Biochemist: The target is a NIPSNAP domain-containing protein, with this sequence: MIHQLRIYEIFEHNREAFLERFDAHSARIMARHGFTLVATWETSTPNRREFVYLLSWPDEAAKDAGWAAFLADPEWIETKRATREAHGRLVGEIEDRVLVPVGDTPTLRTR

The starting binder is an antibody Fv: VH: EVQLVQSGAEVKKPGASVKVSCKASGYTSTYQGMHWVRQAPGQGLEWIGYIFPALGYTTYRRKFQGRVTMTADTSTSTVYMELSSLRSEDTAVYYCARLDVSSPDDLRWYWGQGTLVTVSS VL: DVQVTQSPSSLSASVGDRVTITCRSSQSLLAFFNVNVLSWYLHKPGKAPQLLIYEASRRASGVPDRFSGSGSGTDFTLTISSLQPEDFATYYCQQQLNFQLTFGQGTKVEIK

Co-folded model of the target and the binder:
């Protein structure tokens, strides 16, 4: 089992539009392509607002297949197009970390 | 419209292998996975595994691990399921199935017509 | 690894009856914060399975509104509010975590 940490820069003026897209569209489309959500957070640093989420995958091959399917999903493609037209860019920089366990340390067990 | 056409019925002896094909026609994409499911006489539906052709990713139900191999020929939009070391309990109708996401407002599963595999001595 | 178990295994009912079928998963099917990867199928001999409900509670296109799904996490219910003659079938719940499908053992619905 591996984890994937995603950190999105969220523009303050588009926060509600981003959360609406995530809740109404992104999460549902991801779920049908094998995504498993461990947790989500919102936080602020002095420079930006962030939306953070943690995914779990059986292995890296499953992660690669899930993302490829999600990004090619016609509903997701249309959702991105429509929200870009209505609100401009919702997400700024994206940081992505594949995380593997270190030794016998405890891991998250929420599912 | 998507159609899934499977290869014809097969009769096999115990210990042999069978390879069932499933050809997709109509709108197709290598970014759409394919599941294999079987139903033995008088039994429920049993998932065998999944293949994602674009990356060659496969995952199999644990009881079939080591006996099943799924492959794809993306140039012909065809996936294959090969089951080895056949036993009488492998007698079943084998289906390929795909969740079609090409219509955003209308999710549909497409199923092949089924392939009867009979294992008898 | 994920097991789904249906109850009952079979039932007899009359046209017009309310029918309830349950499905329990060995682990949570909540794949994203409000999305359960649980579907319900109708299957008749000699035909391909027909999707009725996906994401626990969403009706597939063309499915009559007498079919409804509910539940979250590990416990799910399919309800047929008024059974019709064409609803003779075996019903399956099915989970889809990490590309893996697992079907329940089925519930056969017979008319008295």
């Amino acid at each position: 089992m591996i984890h994937q940490l995603r950190i999105y820069e969220i523009f303050e003026h588009n926060r509600e539009a981003f959360l609406e897209r995530f809740d109404a569209h992104s999460a549902r489309i991801m779920a049908r392509h094998g995504f498993t959500l461990v947790a989500t957070w919102e936080t602020s640093t002095p420079n930006r607002r962030e939306f953070v989420y943690l995914l779990s995958w059986p292995d890296e091959a499953a992660k690669d297949a899930g993302w490829a399917a999600f990004l090619a999903d016609p509903e997701w493609i249309e959702t991105k197009r429509a929200t870009r037209e209505a609100h401009g860019r919702l997400v700024g920089e994206i940081e992505d970390r594949v995380l593997v366990p270190v030794g016998d340390t405890p891991t998250l067990r929420t599912r | 419209e998507v159609q899934l056409v499977q290869s014809g019925a097969e009769v096999k002896k115990p210990g042999a292998s069978v390879k069932v094909s499933c050809k997709a026609s109509g709108y197709t994409s290598t970014y759409q996975g394919m599941h294999w499911v079987r139903q033995a006489p008088g039994q429920g539906l049993e998932w065998i595994g999944y293949i994602f052709p674009a990356l060659g990713y496969t995952t199999y139900r644990r009881k079939f691990q080591g006996r099943v191999t799924m492959t794809a020929d993306t140039s012909t939009s065809t996936v294959y399921m090969e089951l080895s070391s056949l036993r009488s309990e492998d007698t079943a109708v084998y289906y390929c199935a795909r969740l079609d996401v090409s219509s955003p407002d209308d999710l549909r599963w497409y199923w092949g017509q089924g392939t009867l595999v009979t294992v008898s001595s | 690894d994920v097991q789904v178990t249906q109850s009952p295994s079979s039932l007899s009912a009359s046209v017009g009856d309310r029918v309830t079928i349950t499905c329990r998963s060995s682990q949570s099917l909540l794949a994203f914060f409000n999305v359960n990867v649980l579907s319900w199928y109708l299957h008749k001999p000699g035909k391909a399975p027909q999707l009725l409900i996906y994401e626990a509670s969403r009706r597939a296109s063309g499915v009559p509104d007498r079919f409804s799904g509910s539940g979250s996490g590990t416990d799910f219910t399919l309800t047929i509010s008024s059974l019709q003659p064409e609803d003779f079938a075996t019903y399956y719940c099915q989970q889809q975590l990490n590309f893996q499908l697992t079907f329940g053992q089925g519930t056969k619905v017979e008319i008295k």

Where do they meet?

Structural biologist: Mostly on two helical stretches of the target. One includes Ala27, Arg28, Ala31 and Arg32 and leads into a loop from Gly34 to Leu37. The other runs from Ala61 through an alanine-rich surface to Glu78. Binder residues carry H: for the heavy chain or L: for the light, target residues have no prefix, and numbering is sequential along each chain. All the structures and outcomes come from computation, with nothing measured experimentally.

Biochemist: The starting design is our reference until something beats it. What about glutamate in place of H:Tyr57, with valine in place of L:Leu30?

Structural biologist: H:Tyr57 lies against Ala61, Ala62 and Ala65, while L:Leu30 only grazes Arg111. This variant is predicted to bind far worse. It has no reliable pose to inspect. A carboxylate probably suits those alanines poorly, but the two effects cannot be separated.

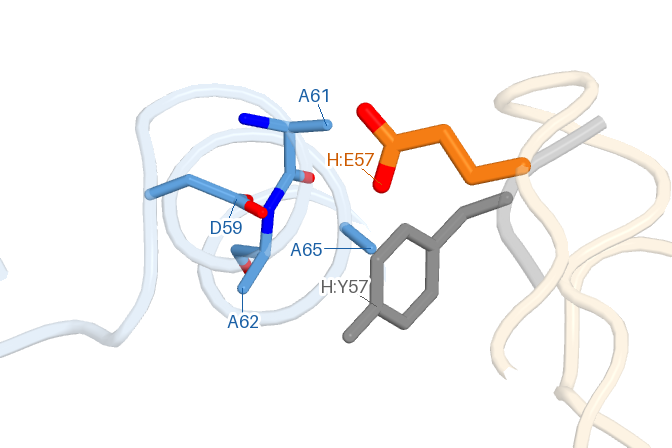
Glutamate in place of H:Tyr57, laid onto the earlier pose near Ala61, Ala62 and Ala65, with the old side chain gray, the new one orange and target residues blue. Here and below, any dashes link polar atoms that lie close in one sampled model; some don't hold up in repeat predictions, and the text doesn't count them.

Biochemist: And isoleucine in place of H:Tyr57, with tyrosine in place of L:Phe99?

Structural biologist: H:Tyr57 covers its three alanines, and L:Phe99 contacts His33, Gly34, Ala65 and Gly66. The pair is computed to be strongly unfavorable. Again the pose is uncertain. Isoleucine may lack the ring's breadth, or the added hydroxyl may crowd a snug site.

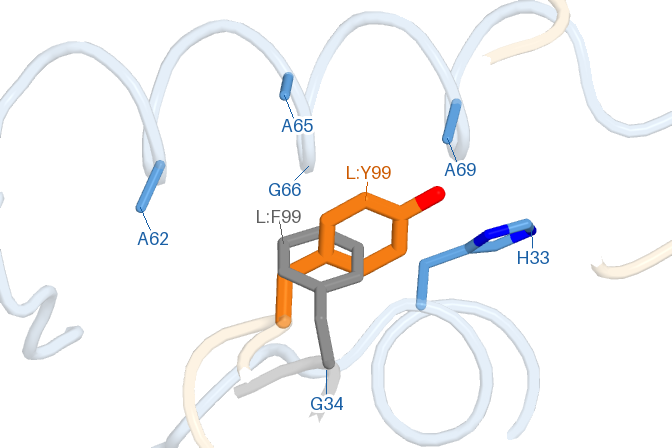
Tyrosine in place of L:Phe99, among His33, Gly34, Ala65 and Gly66.

Biochemist: What does asparagine in place of L:Arg58 do?

Structural biologist: That arginine sits near another positive charge, Arg28. Predicted binding is essentially unchanged, so the reference stays. Asparagine makes no consistent target contact, and any repulsion it relieves seems to cost little.

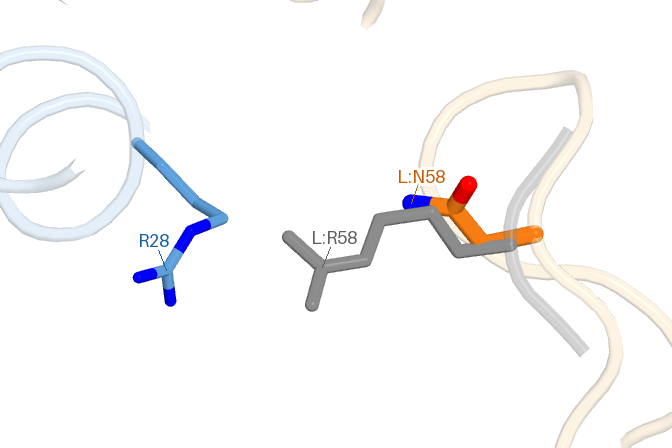
Asparagine in place of L:Arg58, shown with Arg28.

Biochemist: How about arginine in place of H:Pro104, with tyrosine in place of L:Phe32?

Structural biologist: H:Pro104 touches Glu75, and L:Phe32 nestles among Ala27, Met30, Ala31, Phe35 and Leu37. The variant is a comparable predicted binder and is not kept. Arginine still touches Glu75, but tyrosine merely brushes Leu37 and Ala39, and L:Ala31 loses its backbone hydrogen bond with Leu37. Gains elsewhere may compensate: H:Leu99 meets Arg32, while L:Gln96 and L:Asn98 hydrogen-bond to the backbones of Arg32 and Gly34, respectively.

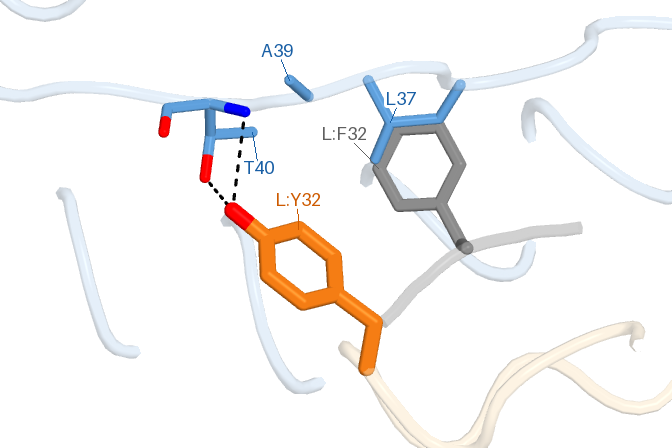
Tyrosine in place of L:Phe32 near Leu37, Ala39 and Thr40, with the old binder laid onto the new pose.

Biochemist: And histidine in place of H:Phe52?

Structural biologist: The phenylalanine spans Ala65, Ala68 and Ala69. This replacement is predicted to impair binding severely. Histidine retains only Ala65, although H:Gln32 gains a hydrogen bond to the Ala69 backbone and H:Val101 reaches Pro74. A polar ring is probably costly to bury against methyl groups.

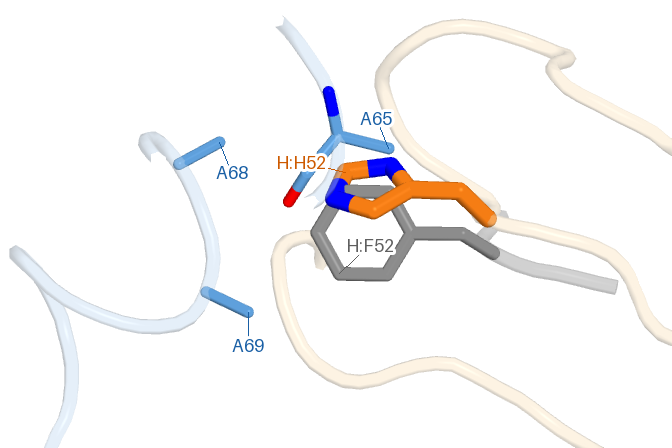
Histidine in place of H:Phe52, with Ala65, Ala68 and Ala69.

Biochemist: What happens with tryptophan in place of H:Tyr31?

Structural biologist: The tyrosine rests on Ala68 and Ala72. The variant is a poorer predicted binder. Tryptophan touches the same pair, while H:Leu55 loses Ala65, so the extra bulk may disturb nearby packing.

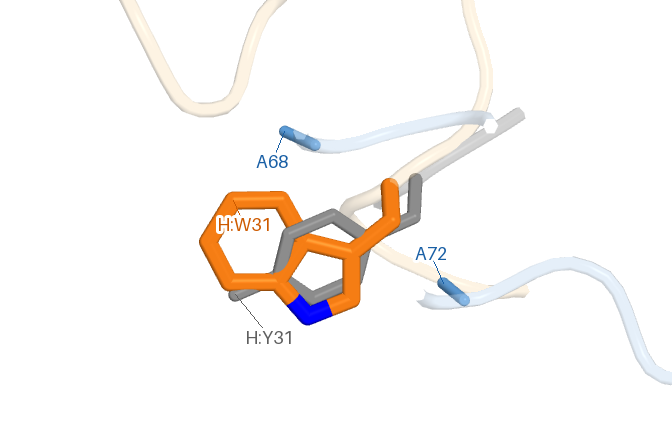
Tryptophan in place of H:Tyr31, beside Ala68 and Ala72.

Biochemist: What about proline in place of both H:Ser103 and L:Ala31?

Structural biologist: H:Ser103 has no lasting target contact, and L:Ala31 makes that backbone bond with Leu37. The pair is computed to be favorable, giving a new reference. H:Pro103 meets Pro74 and Glu78, while L:Pro31 keeps the bond and adds contact with Thr36. Elsewhere, L:Asn34 hydrogen-bonds to the Asp23 backbone, L:Val35 reaches Ala27 and L:Glu55 forms a salt bridge with Arg28, though H:Pro104 loses Glu75. Proline restricts backbone motion, so either replacement might hold its loop in a suitable shape.

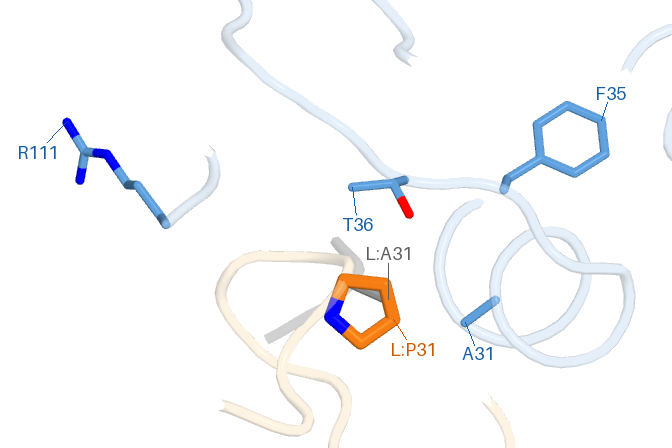
Proline in place of L:Ala31, near the target's Ala31, Phe35 and Thr36.

Biochemist: And leucine in place of H:Phe52, with glycine in place of L:Asn98?

Structural biologist: H:Phe52 covers Ala65, Ala68 and Ala69, while L:Asn98 now only skims Gly34, Thr36 and Pro58. This variant is predicted to bind better, and both replacements carry forward. Leucine contacts just Ala65, glycine grazes Gly34, and L:Phe99 gains Ala62. Leucine has histidine's limited reach but is nonpolar, which supports polarity as histidine's problem. Glycine may let its neighbor settle, though neither replacement can be credited separately here.

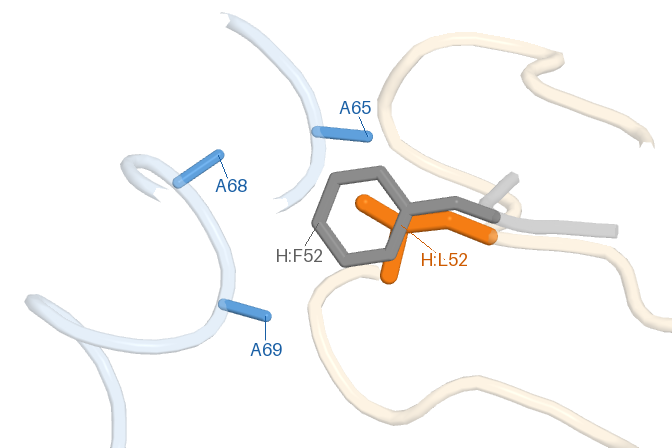
Leucine in place of H:Phe52, with Ala65, Ala68 and Ala69.

Biochemist: What does proline in place of L:Phe33 do?

Structural biologist: In this reference, the phenylalanine only brushes Leu37. The replacement is predicted to improve binding and joins the reference. Proline touches Leu37 just as lightly, so contacts do not explain the gain. A stiffer loop is one possibility.

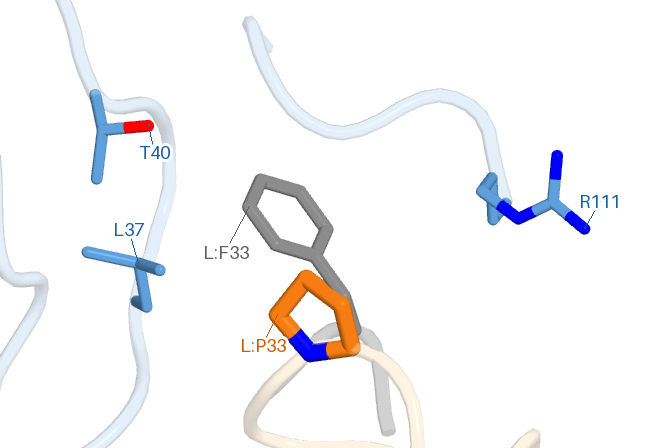
Proline in place of L:Phe33, with Leu37, Thr40 and Arg111.

Biochemist: How about asparagine in place of L:Val37?

Structural biologist: The valine sits against the target's Ala31. The variant is predicted to bind worse. Asparagine hydrogen-bonds to that alanine's backbone, H:Leu99 and L:Gln96 gain packing with Arg32, and L:Phe99 with Gly34, while L:Arg58 loses its packing with Arg28. The new bond may not repay the cost of stripping water from an amide.

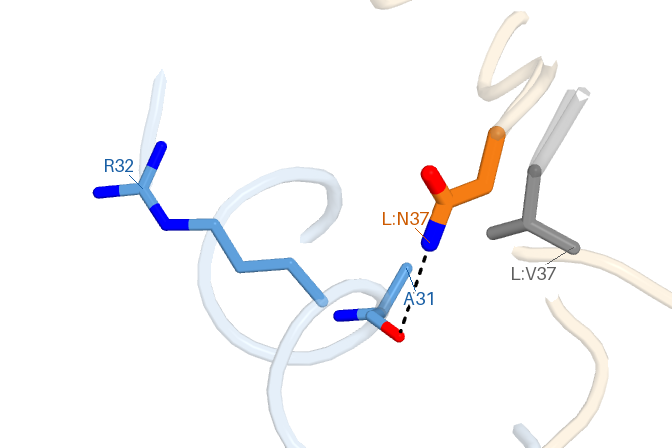
Asparagine in place of L:Val37, beside the target's Ala31 and Arg32.

Biochemist: And histidine in place of H:Tyr31, with phenylalanine in place of H:Leu52?

Structural biologist: H:Tyr31 contacts Ala68 and Ala72, and H:Leu52 contacts Ala65. The combination is computed to be roughly neutral, so the reference stands. Histidine keeps both contacts, and phenylalanine regains Ala68 and Ala69. Unless the effects cancel, that wider coverage adds little.

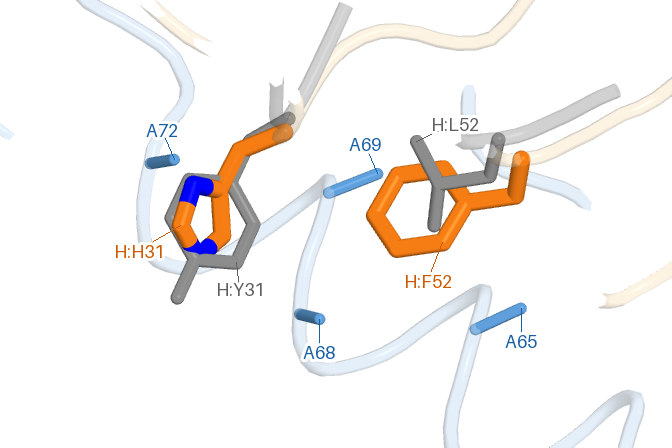
Histidine in place of H:Tyr31 and phenylalanine in place of H:Leu52, along Ala65, Ala68, Ala69 and Ala72.

Biochemist: What if phenylalanine in place of H:Leu52 comes with glycine in place of H:Asp105?

Structural biologist: The leucine touches Ala65, and the aspartate hardly reaches Glu75. The variant is predicted to bind about equally well and is not adopted. Phenylalanine again spans three alanines, glycine grazes Glu75, and H:Val101 loses Glu75. Either nonpolar residue seems acceptable at H:52.

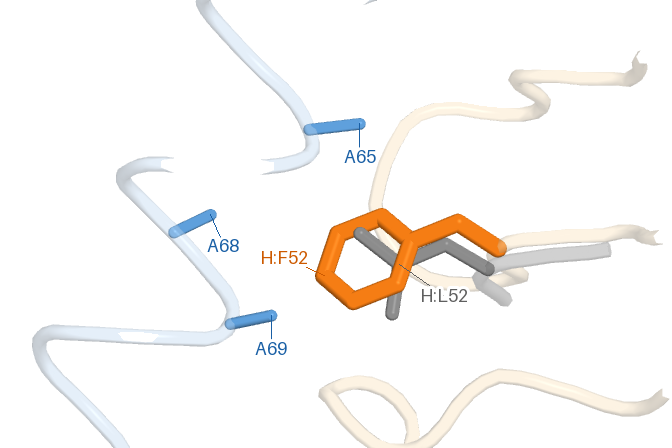
Phenylalanine in place of H:Leu52, with Ala65, Ala68 and Ala69.

Biochemist: And phenylalanine in place of H:Leu52, with arginine in place of H:Leu99?

Structural biologist: H:Leu52 rests on Ala65, while H:Leu99 lightly touches Arg32. This pair is computed to be unfavorable. Phenylalanine regains its alanines and arginine only skims Arg32, but H:Val101 loses Arg32 and Glu75, and H:Pro103 loses Glu78. Since phenylalanine is tolerated in the other pairings, suspicion falls on arginine, whose bulk and positive charge beside Arg32 may displace the loop.

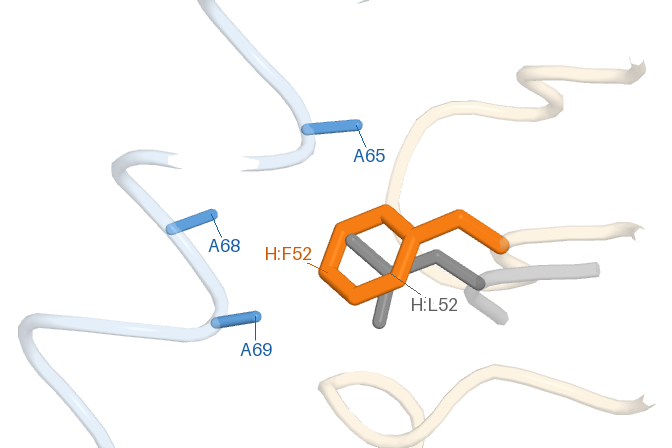
Phenylalanine in place of H:Leu52, facing Ala65, Ala68 and Ala69.

Biochemist: What about histidine in place of H:Tyr31, with glutamine in place of L:Leu30?

Structural biologist: H:Tyr31 lies on Ala68 and Ala72, and L:Leu30 has no stable target contact. Predicted binding hardly moves, and neither replacement is kept. Histidine contacts the same alanines and glutamine remains unengaged, suggesting that both positions tolerate some polarity.

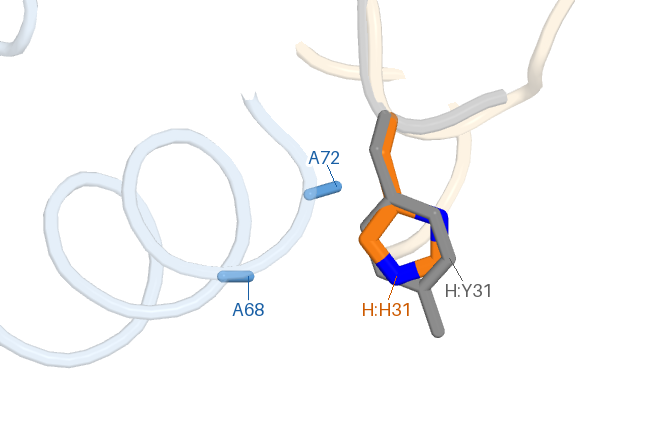
Histidine in place of H:Tyr31, beside Ala68 and Ala72.

Biochemist: And lysine in place of L:Gly98?

Structural biologist: The glycine just grazes Gly34. Lysine makes this a poorer predicted binder. It reaches Pro58, so lost contacts do not explain the result. The loop may prefer glycine's flexibility, or accommodate a long, charged side chain poorly.

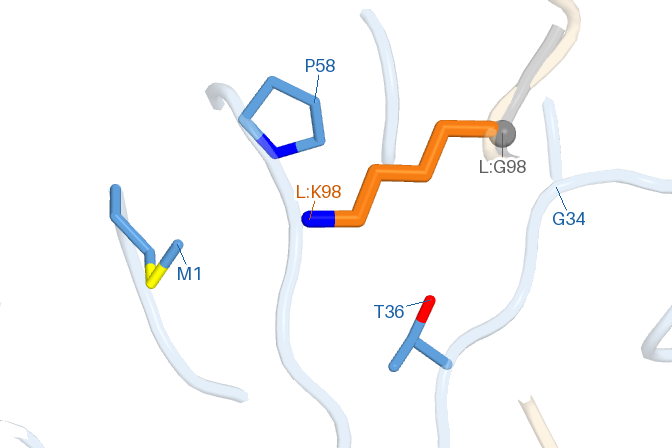
Lysine in place of L:Gly98, with Gly34, Thr36 and Pro58.

Biochemist: Which design comes out best overall?

Structural biologist: The one carrying H:Leu52, H:Pro103, L:Pro31, L:Pro33 and L:Gly98. It is predicted to bind far better than the start, with a confidently modelled interface: VH: EVQLVQSGAEVKKPGASVKVSCKASGYTSTYQGMHWVRQAPGQGLEWIGYILPALGYTTYRRKFQGRVTMTADTSTSTVYMELSSLRSEDTAVYYCARLDVSPPDDLRWYWGQGTLVTVSS VL: DVQVTQSPSSLSASVGDRVTITCRSSQSLLPFPNVNVLSWYLHKPGKAPQLLIYEASRRASGVPDRFSGSGSGTDFTLTISSLQPEDFATYYCQQQLGFQLTFGQGTKVEIK

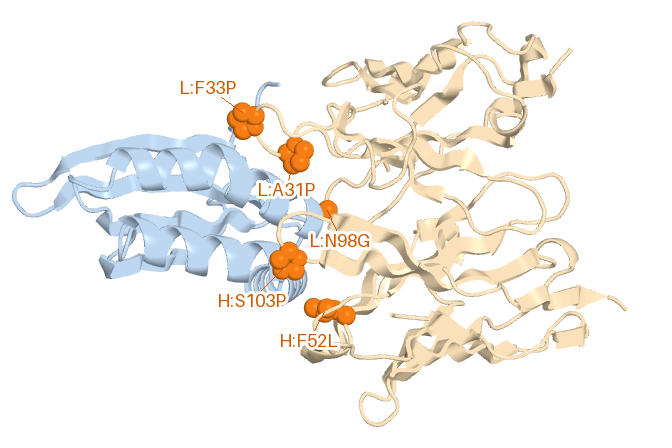
The final complex, with the target pale blue, the binder pale orange and side chains that differ from the start as orange spheres.

Biochemist: So what does this target want from a binder?

Structural biologist: The predictions favor largely nonpolar cover for the alanine-rich helix: tyrosine at H:57, phenylalanine at L:99, leucine or phenylalanine at H:52, and tyrosine or histidine at H:31, alongside H:Leu55. On the other stretch, L:Phe32, L:Val35 and L:Val37 supply packing, L:Glu55 pairs with Arg28, and H:Val101 and H:Leu107 lie against Arg32.

They also favor residues that shape the loops: proline at L:33, the proline pair at H:103 and L:31, and glycine over lysine at L:98. They disfavor polar replacements at H:52 and L:37, tryptophan at H:31 and probably arginine at H:99. Giving up the H:57 ring also looks risky, although that evidence comes only from paired replacements.